Target, LYR motif-containing protein 2 from Mycena: MVLTLRHFILKQQVFNLYRYAIRNTRAIHDPLTRKETIMWIRAEFERNRHLTDLALIEDKLKMGRRELKQVLPTASSSSHSH

Starting antibody Fv: VH: QVQLQESGPGLVKPSETLSLTCTVSGGSSSSRFYYWGWIRQPPGKGLEWIGSIHYSGFLYYNPSLKSRVTISVDTSKNQFSLKMNSMTAADTAVYYCAREEYSLDKRTGTLNDLSIAYWGQGTLVTVSS VL: QSALTQPPSVSGAPGQRVAISCTGSSAKIGEGTHVHWYQQLPRTAPKLLIYGNSNRPSGVPDRFSGSQSGTSASLVITGLQPEDEADYFCQSRDRSSGYMVFGTGTKVTVL

Folding the sequences together gives this model.
């Protein structure tokens, strides 16, 4: 299989999404829930890191961004206590 | 405890659409961490994965069935569904619904890839004129 | 797409050891892959027997063990019992496509 510039760009976007998701687990206050969420995110990253179909990778990125809004509490509520 | 139950017609005419629903009860309060799958088994034969869906709508399909299959989830009802178009006699099988989950490997501290600890009872679907 | 390969049948007398192989391409079985095993008693749904190559769920006897090496996985039953007569399926995921793959199935006969 031949990797293209687009494959490289999409793989970087997947990795950046993973980092962002892990970083945002700081907003989860319950330690057990936070640990389970981190483990889920890592497992999903590992499941998807070897995919080769560009359309599938793009669809996973779109759904992953949407899923993060549903799973992670927003950090903005804790910053309001400033 | 988690239970899965398939429901739908046991008999489908050739060329028609199969429609099955899996109802999830008990146990888990969170559908966010699971994939929901359909597997079938022709009588006396092996297991064939049909497809899996996450509550967010993301899907994986068996490529040999992809053109005929629609899987959907209704998180408000704890249900997920299978529709399979253009049924033929070759599609006669027991259809199972399944909950797929990552399991902790205590030796490594990481999750193992998705496995199926919870299966429905299975429902026989016969395709016959 | 293609199934994992298992022998169609194996047999043994009570108390003996039997082994079931499961082979596939390197995308399906290899470094970093996880192979699961299911037991299916007659006219019942499959039951998870081994997950993540070698882990036993609660309630599975320690006479069942699993391993993975190279592009092959193995399920071993020691101390074979009459109730072990069943069909056994391996399962993995094709890493390049993300889809689930089952093995062809092995019937274990207790003589």
């Amino acid at each position: 299989m031949v990797l293209t510039l687009r494959h490289f760009i999409l793989k970087q976007q997947v990795f950046n999404l993973y980092r962002y998701a892990i970083r945002n687990t700081r907003a989860i206050h319950d330690p057990l829930t936070r640990k389970e969420t981190i483990m889920w995110i890592r497992a999903e990253f590992e499941r998807n890191r070897h995919l080769t179909d560009l359309a599938l990778i793009e669809d996973k990125l779109k759904m992953g961004r949407r899923e993060l809004k549903q799973v992670l509490p927003t950090a903005s509520s804790s910053s309001h206590s400033h | 405890q988690v239970q899965l139950q398939e429901s739908g017609p046991g008999l489908v005419k050739p060329s028609e659409t199969l429609s099955l629903t899996c109802t999830v009860s008990g146990g888990s309060s969170s559908s966010r961490f699971y994939y929901w799958g359909w597997i079938r088994q022709p009588p006396g034969k092996g297991l064939e994965w049909i497809g899996s869906i996450h509550y967010s709508g993301f899907l994986y399909y068996n490529p040999s069935l992809k053109s005929r299959v629609t899987i959907s989830v209704d998180t408000s009802k704890n249900q997920f569904s299978l529709k399979m178009n253009s049924m033929t006699a070759a599609d006669t099988a027991v259809y199972y619904c399944a909950r797929e989950e990552y399991s902790l490997d205590k030796r490594t501290g990481t999750l193992n890839d998705l496995s199926i600890a919870y299966w429905g009872q299975g429902t026989l679907v016969t395709v016959s004129s | 797409q293609s199934a994992l390969t298992q022998p169609p049948s194996v047999s043994g007398a009570p108390g003996q050891r039997v082994a079931i192989s499961c082979t596939g391409s390197s995308a399906k079985i290899g470094e970093g892959t996880h192979v699961h095993w299911y037991q299916q008693l007659p006219r019942t749904a499959p039951k998870l027997l081994i997950y993540g190559n070698s882990n036993r769920p609660s309630g599975v006897p320690d006479r069942f063990s699993g391993s993975q090496s190279g592009t092959s996985a193995s399920l071993v039953i020691t101390g074979l019992q009459p109730e072990d007569e069943a069909d056994y399926f391996c399962q993995s995921r094709d890493r390049s496509s993300g889809y689930m793959v089952f093995g062809t199935g092995t019937k274990v006969t207790v003589l």

The site is mostly helical. The heavy-chain loops cover target Trp40, Glu44 and Arg47 and a second stretch that includes Lys60, Met63 and Glu67, while CDR-L3 reaches Arg47 and the target loop from His50 to Thr52. Antibody residues are labelled heavy or light and numbered sequentially along each chain; unlabelled residues belong to the target. All structures and binding changes are computed, not measured. Each mutant is built on and compared with the working design, the best so far.

## Mutant 1

Heavy p.Tyr60Ile + heavy p.Leu114Val + light p.Gly98Leu is predicted to be very harmful. In the starting design, heavy Tyr60 hydrogen-bonds to Asn48 and joins heavy Leu114 against Arg47, while light Gly98 only grazes the target. The mutant cannot be placed reliably, so loss of the tyrosine hydroxyl is just one possible cause.

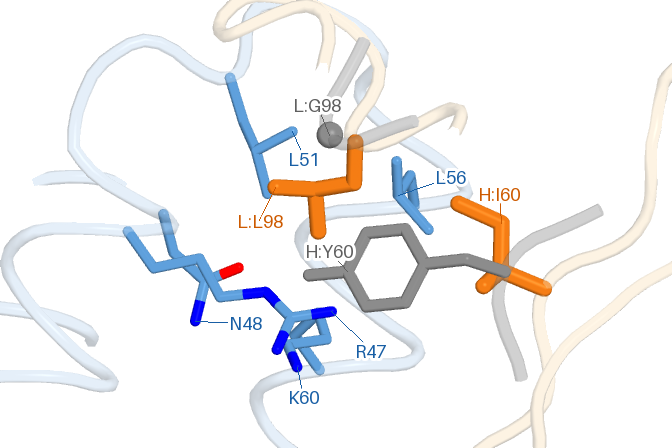
Heavy p.Tyr60Ile + light p.Gly98Leu, with old side chains in gray, new ones in orange, and target Arg47, Asn48, Leu51, Leu56 and Lys60 in blue. Dashes in these pictures mark polar contacts in a single prediction; the text counts only contacts that most of the models share.

## Mutant 2

Heavy p.Phe33Ser + heavy p.Tyr34Leu + heavy p.Ser56Asn is predicted to be harmless, but offers no gain and is dropped. Heavy Ser33 loses the ring that lay against Trp40, and heavy Leu34 makes no lasting contact. The pose shifts, bringing heavy Asn56, heavy Phe58 and heavy Tyr35 into new interactions with Trp40, which may compensate.

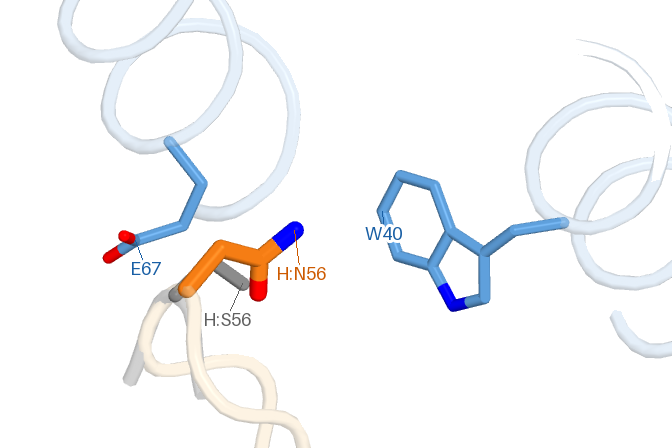
Heavy p.Ser56Asn near target Trp40 and Glu67, with the old binder overlaid on the new pose.

## Mutant 3

On its own, heavy p.Tyr102Trp is predicted to be harmful. The CDR-H3 tyrosine rests against Trp40, Ala43 and Glu44 and hydrogen-bonds to Glu44. Tryptophan is bulkier and lacks the hydroxyl, so it may fit poorly, although no dependable pose is available to show this.

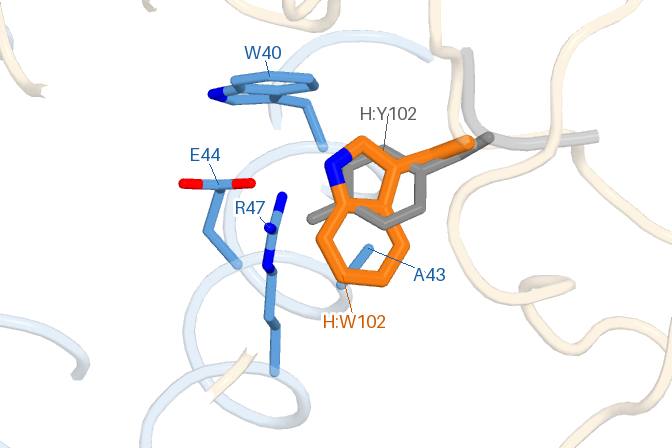
Heavy p.Tyr102Trp overlaid on the earlier pose, with target Trp40, Ala43, Glu44 and Arg47.

## Mutant 4

The prediction for heavy p.Tyr34Phe + heavy p.Tyr60Asp + heavy p.Tyr102Trp is neutral, and the starting design stays. Heavy Trp102 contacts Ala43 and Arg47 without the bond to Glu44, and heavy Phe34 has no stable partner. Heavy Asp60 exchanges the tyrosine's contacts for salt bridges with Arg47 and Lys60, which plausibly offset the cost of the tryptophan.

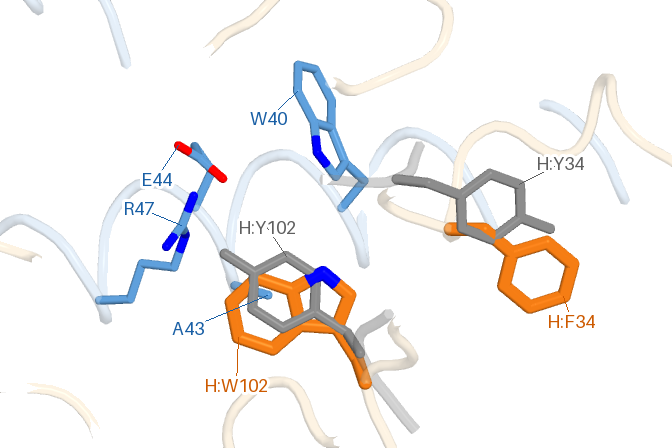
Heavy p.Tyr102Trp + heavy p.Tyr34Phe beside target Trp40, Ala43, Glu44 and Arg47.

## Mutant 5

Light p.Ser97Arg is predicted to be helpful and enters the working design. Both side chains at this CDR-L3 position merely brush Leu51 and Leu56, so local contacts do not explain the gain. Farther away, heavy Arg32 settles against Thr37 and Trp40 and heavy Tyr35 gains a hydrogen bond to Trp40, while some other packing is lost.

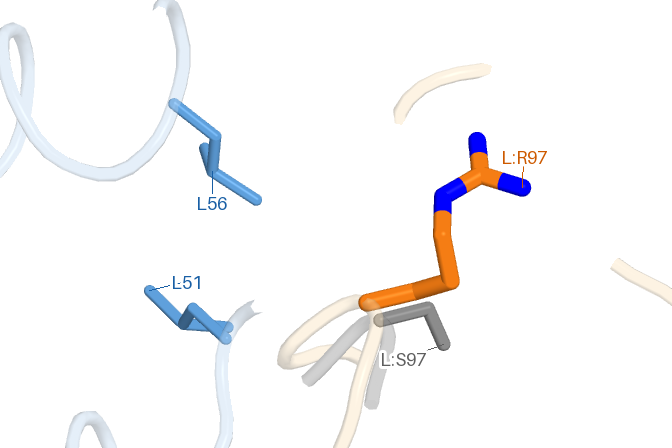
Light p.Ser97Arg with target Leu51 and Leu56.

## Mutant 6

Heavy p.Phe33His + heavy p.Gly57Lys is predicted to be harmful. In CDR-H1, heavy Phe33 spans Glu36, Met39 and Trp40, whereas the smaller, more polar histidine retains only Trp40. Heavy Lys57 finds no steady partner, and heavy Arg32 lets go of Thr37. Thinner coverage of this helix may be responsible, but neither mutation is tested alone.

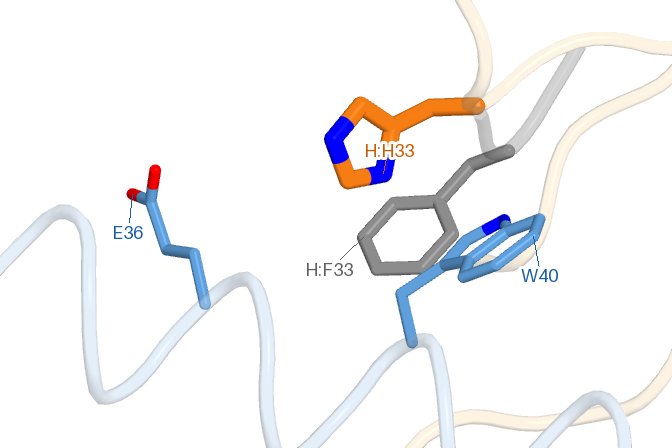
Heavy p.Phe33His near target Glu36 and Trp40, with the old binder overlaid on the new pose.

## Mutant 7

A harmful effect is predicted for heavy p.Tyr55Val + heavy p.Ser56Lys + light p.Arg95Lys. Heavy Val55 loses only a marginal contact with Val71, heavy Lys56 leans on Glu67, and light Lys95 keeps His50 while adding a backbone bond to Leu51. The cost may instead lie at Trp40, which loses hydrogen bonds with heavy Arg32 and heavy Tyr35.

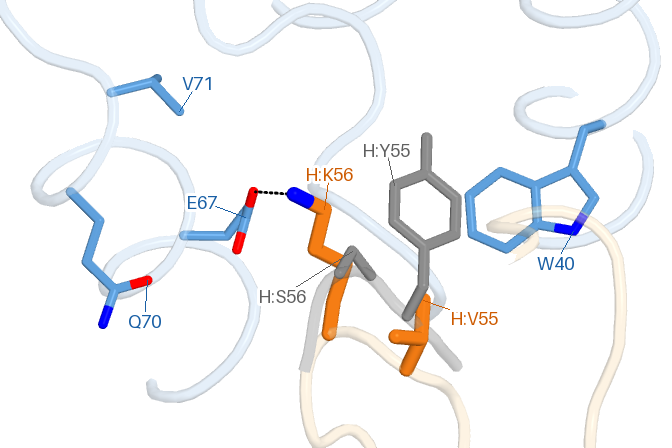
Heavy p.Ser56Lys + heavy p.Tyr55Val with target Trp40, Glu67, Gln70 and Val71.

## Mutant 8

Heavy p.Phe33Tyr + heavy p.Tyr60Leu + heavy p.Leu104Tyr is predicted to be strongly harmful. Heavy Tyr60 hydrogen-bonds to Glu44 and Asn48 in the working design, which a leucine side chain cannot do. This echoes mutant 1, but the new pose is uncertain, and the other two mutations, both near Met39, could contribute.

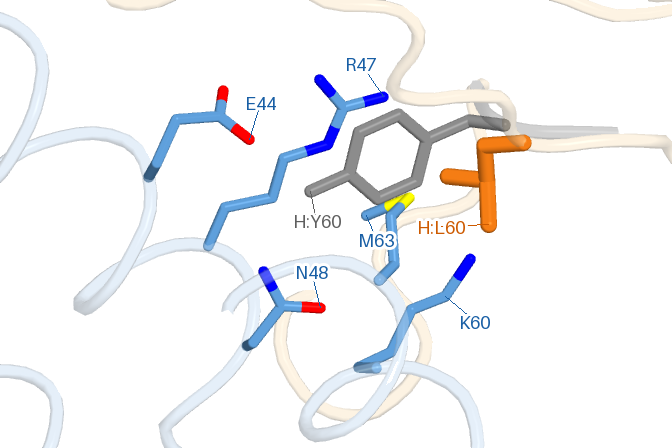
Heavy p.Tyr60Leu overlaid on the earlier pose, with target Glu44, Arg47, Asn48, Lys60 and Met63.

## Mutant 9

Light p.Arg93Tyr + light p.Met100Glu is predicted to be very helpful, and both mutations are carried forward. Light Arg93 holds a positive charge close to target Arg47. Tyrosine removes that charge while preserving the packing and the hydrogen bond to the Arg47 backbone. Light Glu100 forms a salt bridge with Arg47 where methionine had no lasting contact, and heavy Asp113 gains one too. Replacing repulsion with attraction probably explains the benefit, though the share of each mutation is unknown.

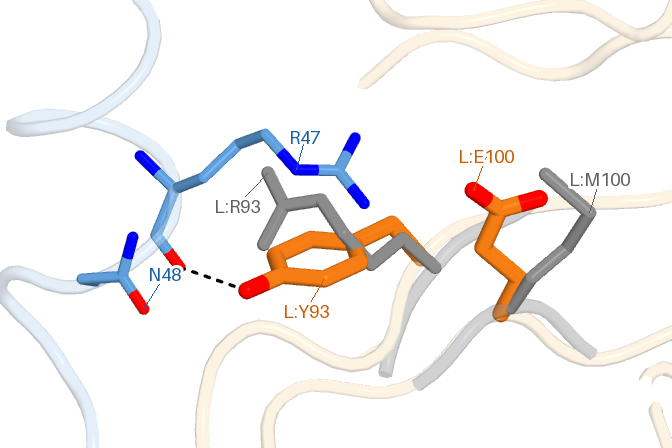
Light p.Arg93Tyr + light p.Met100Glu with target Arg47 and Asn48.

## Mutant 10

Heavy p.Gly109Asp is predicted to make little difference and is not kept. The CDR-H3 glycine skims Met39, whereas aspartate forms a salt bridge with Lys35. An ion pair at the rim of the site may barely repay the cost of displacing water from its charges.

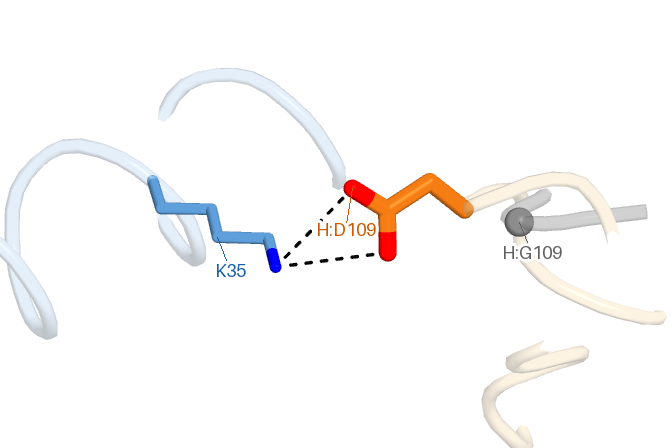
Heavy p.Gly109Asp with target Lys35.

## Mutant 11

Together, heavy p.Arg32Phe + heavy p.Phe58Asn + heavy p.Leu114Tyr are predicted to be very harmful. Heavy Phe58 in CDR-H2 covers Trp40, Met63, Gly64, Glu67 and Leu68, and asparagine replaces all this with a hydrogen bond to Glu44. Heavy Phe32 gains packing but loses the arginine's hydrogen bonds, while heavy Tyr114 stays against Arg47. Losing the broad aromatic contact is a likely cause, though heavy Phe33 and heavy Tyr102 also lose interactions.

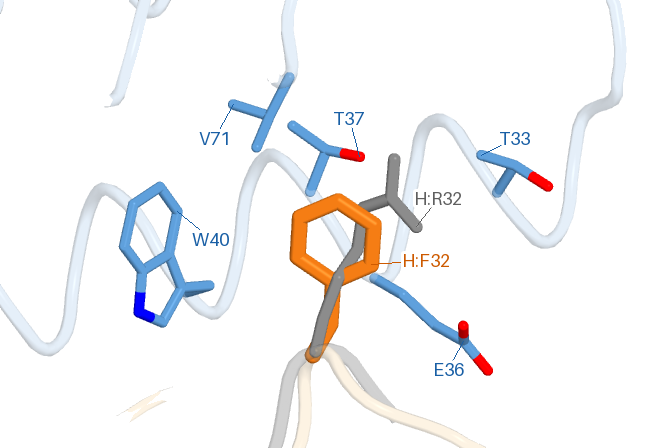
Heavy p.Arg32Phe with target Thr33, Glu36, Thr37, Trp40 and Val71.

## Mutant 12

Light p.Arg97Phe is predicted to be harmless but no improvement, so arginine remains. Phenylalanine likewise makes only glancing contact with Leu51 and Leu56, and also with Thr52. The benefit in mutant 5 therefore seems not to require a positive charge.

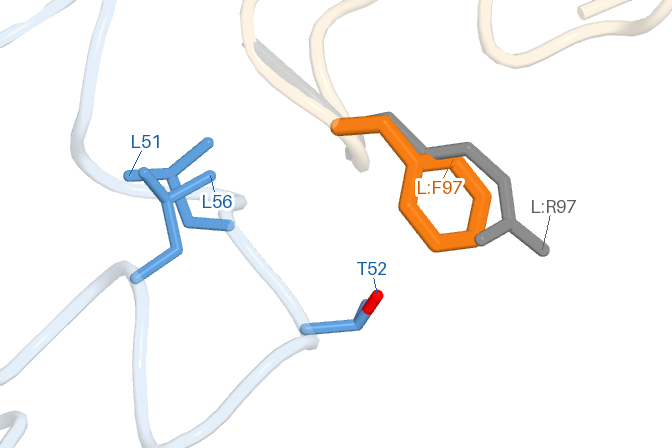
Light p.Arg97Phe with target Leu51, Thr52 and Leu56.

## Mutant 13

Heavy p.Arg32Leu + heavy p.Ser56Thr + heavy p.Leu59Thr is predicted to be helpful and becomes the working design. Heavy Leu32 gives up hydrogen bonds to Thr37 and Val71 but lies against both and against Trp40, keeping its backbone bond to the tryptophan. Heavy Thr56 contacts and hydrogen-bonds to Glu67 and Gln70, which serine hardly reached; its branched side chain may hold the hydroxyl in place. Heavy Thr59 retains a backbone bond to Lys60 but loses contact with Met63. The gain cannot be assigned to any one mutation.

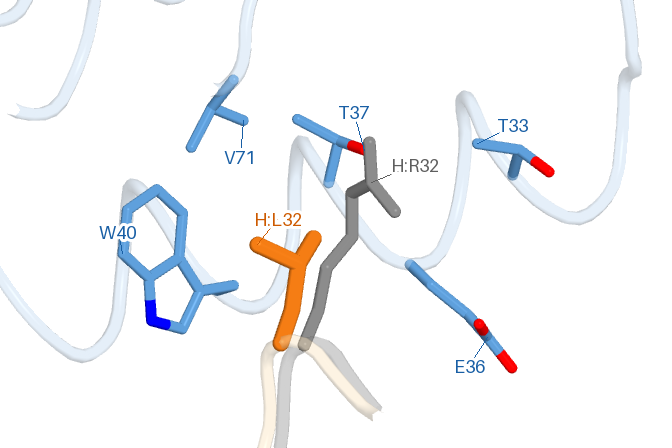
Heavy p.Arg32Leu with target Thr33, Glu36, Thr37, Trp40 and Val71.

## Mutant 14

Heavy p.Tyr55Glu + heavy p.Asp113Thr is predicted to be harmful. Heavy position 55 remains peripheral, but heavy Thr113 loses the aspartate's salt bridge with Arg47. That arginine also parts from light Glu100 and heavy Leu114, suggesting that the aspartate helps organize the contacts around it.

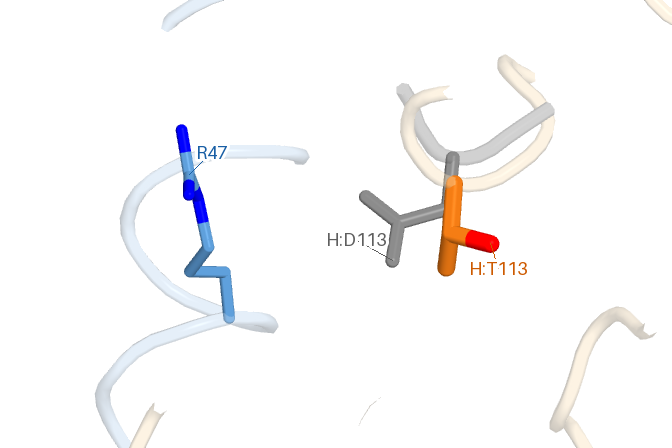
Heavy p.Asp113Thr with target Arg47.

## Mutant 15

For heavy p.Gly109Asp + heavy p.Thr110Ser, the predicted effect is neutral, and neither is retained. The salt bridge with Lys35 reappears, and heavy Ser110 just reaches Met39 where threonine had no stable contact. As in mutant 10, this edge appears to offer little.

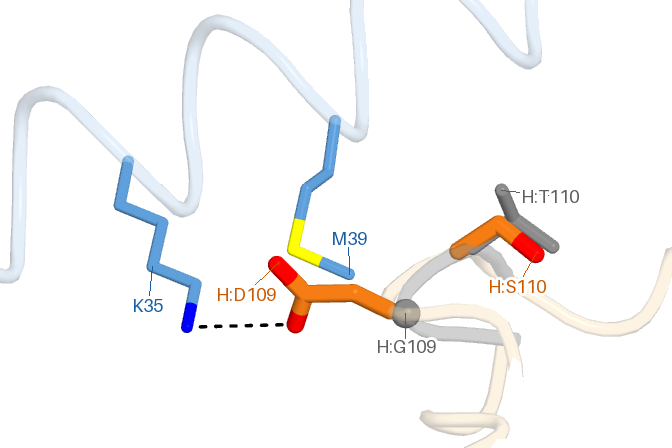
Heavy p.Gly109Asp + heavy p.Thr110Ser with target Lys35 and Met39.

## Mutant 16

Heavy p.Tyr60Leu + heavy p.Asp113Arg + heavy p.Leu114Tyr is predicted to be severely harmful. All three original residues contact Arg47. No trustworthy pose emerges, but the mutations remove the hydroxyl that bonds to Glu44 and Asn48 and turn a partner of Arg47 into a like charge, either of which could be costly.

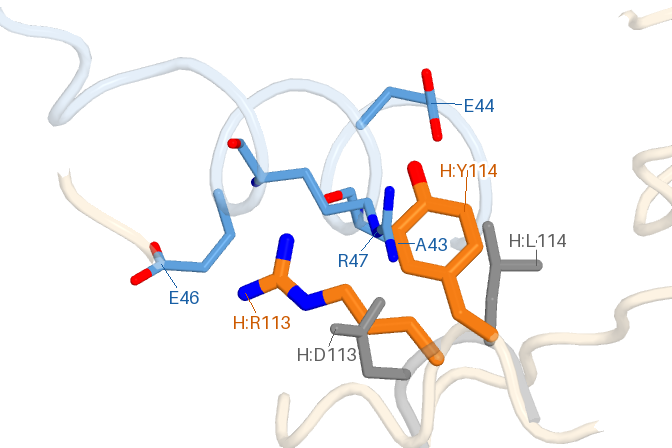
Heavy p.Asp113Arg + heavy p.Leu114Tyr overlaid on the earlier pose, with target Ala43, Glu44, Glu46 and Arg47.

## Final design

Mutant 13 is the best overall, carrying heavy p.Arg32Leu + heavy p.Ser56Thr + heavy p.Leu59Thr + light p.Arg93Tyr + light p.Ser97Arg + light p.Met100Glu. Its interface is modelled with confidence, and its predicted binding is far better than that of the starting design.

Final sequence: VH: QVQLQESGPGLVKPSETLSLTCTVSGGSSSSLFYYWGWIRQPPGKGLEWIGSIHYTGFTYYNPSLKSRVTISVDTSKNQFSLKMNSMTAADTAVYYCAREEYSLDKRTGTLNDLSIAYWGQGTLVTVSS VL: QSALTQPPSVSGAPGQRVAISCTGSSAKIGEGTHVHWYQQLPRTAPKLLIYGNSNRPSGVPDRFSGSQSGTSASLVITGLQPEDEADYFCQSYDRSRGYEVFGTGTKVTVL

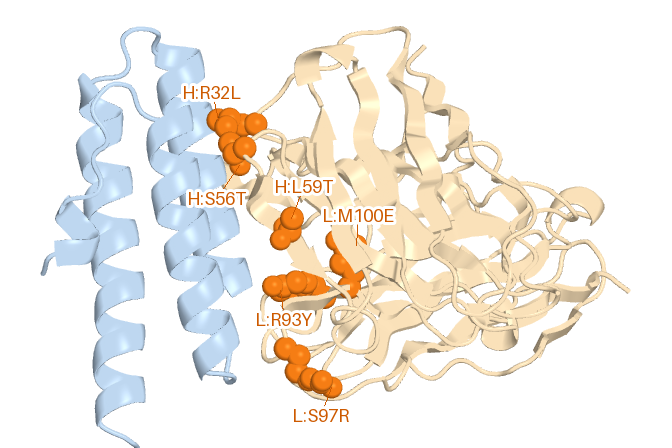
The final complex, with the target in pale blue, the antibody in pale orange and the mutated side chains as orange spheres.

The predictions favor acidic partners for target Arg47, at heavy 113 and light 100, with uncharged packing from light Tyr93 and heavy Leu114. Around Trp40 they favor hydrophobic cover from heavy Leu32 and heavy Phe33, and over Met63 and Gly64 the ring of heavy Phe58. Tyrosines at heavy 35, 60 and 102 supply hydrogen bonds to Glu44, and the small polar heavy Thr56 serves Glu67 and Gln70. At light 97, arginine is preferred to serine, and phenylalanine does about as well.

The predictions disfavor positive charge beside Arg47, aliphatic residues at heavy 60, a small polar residue at heavy 58, and tryptophan alone at heavy 102. Only the last of these rests on a single mutation; the others are inferred from combinations.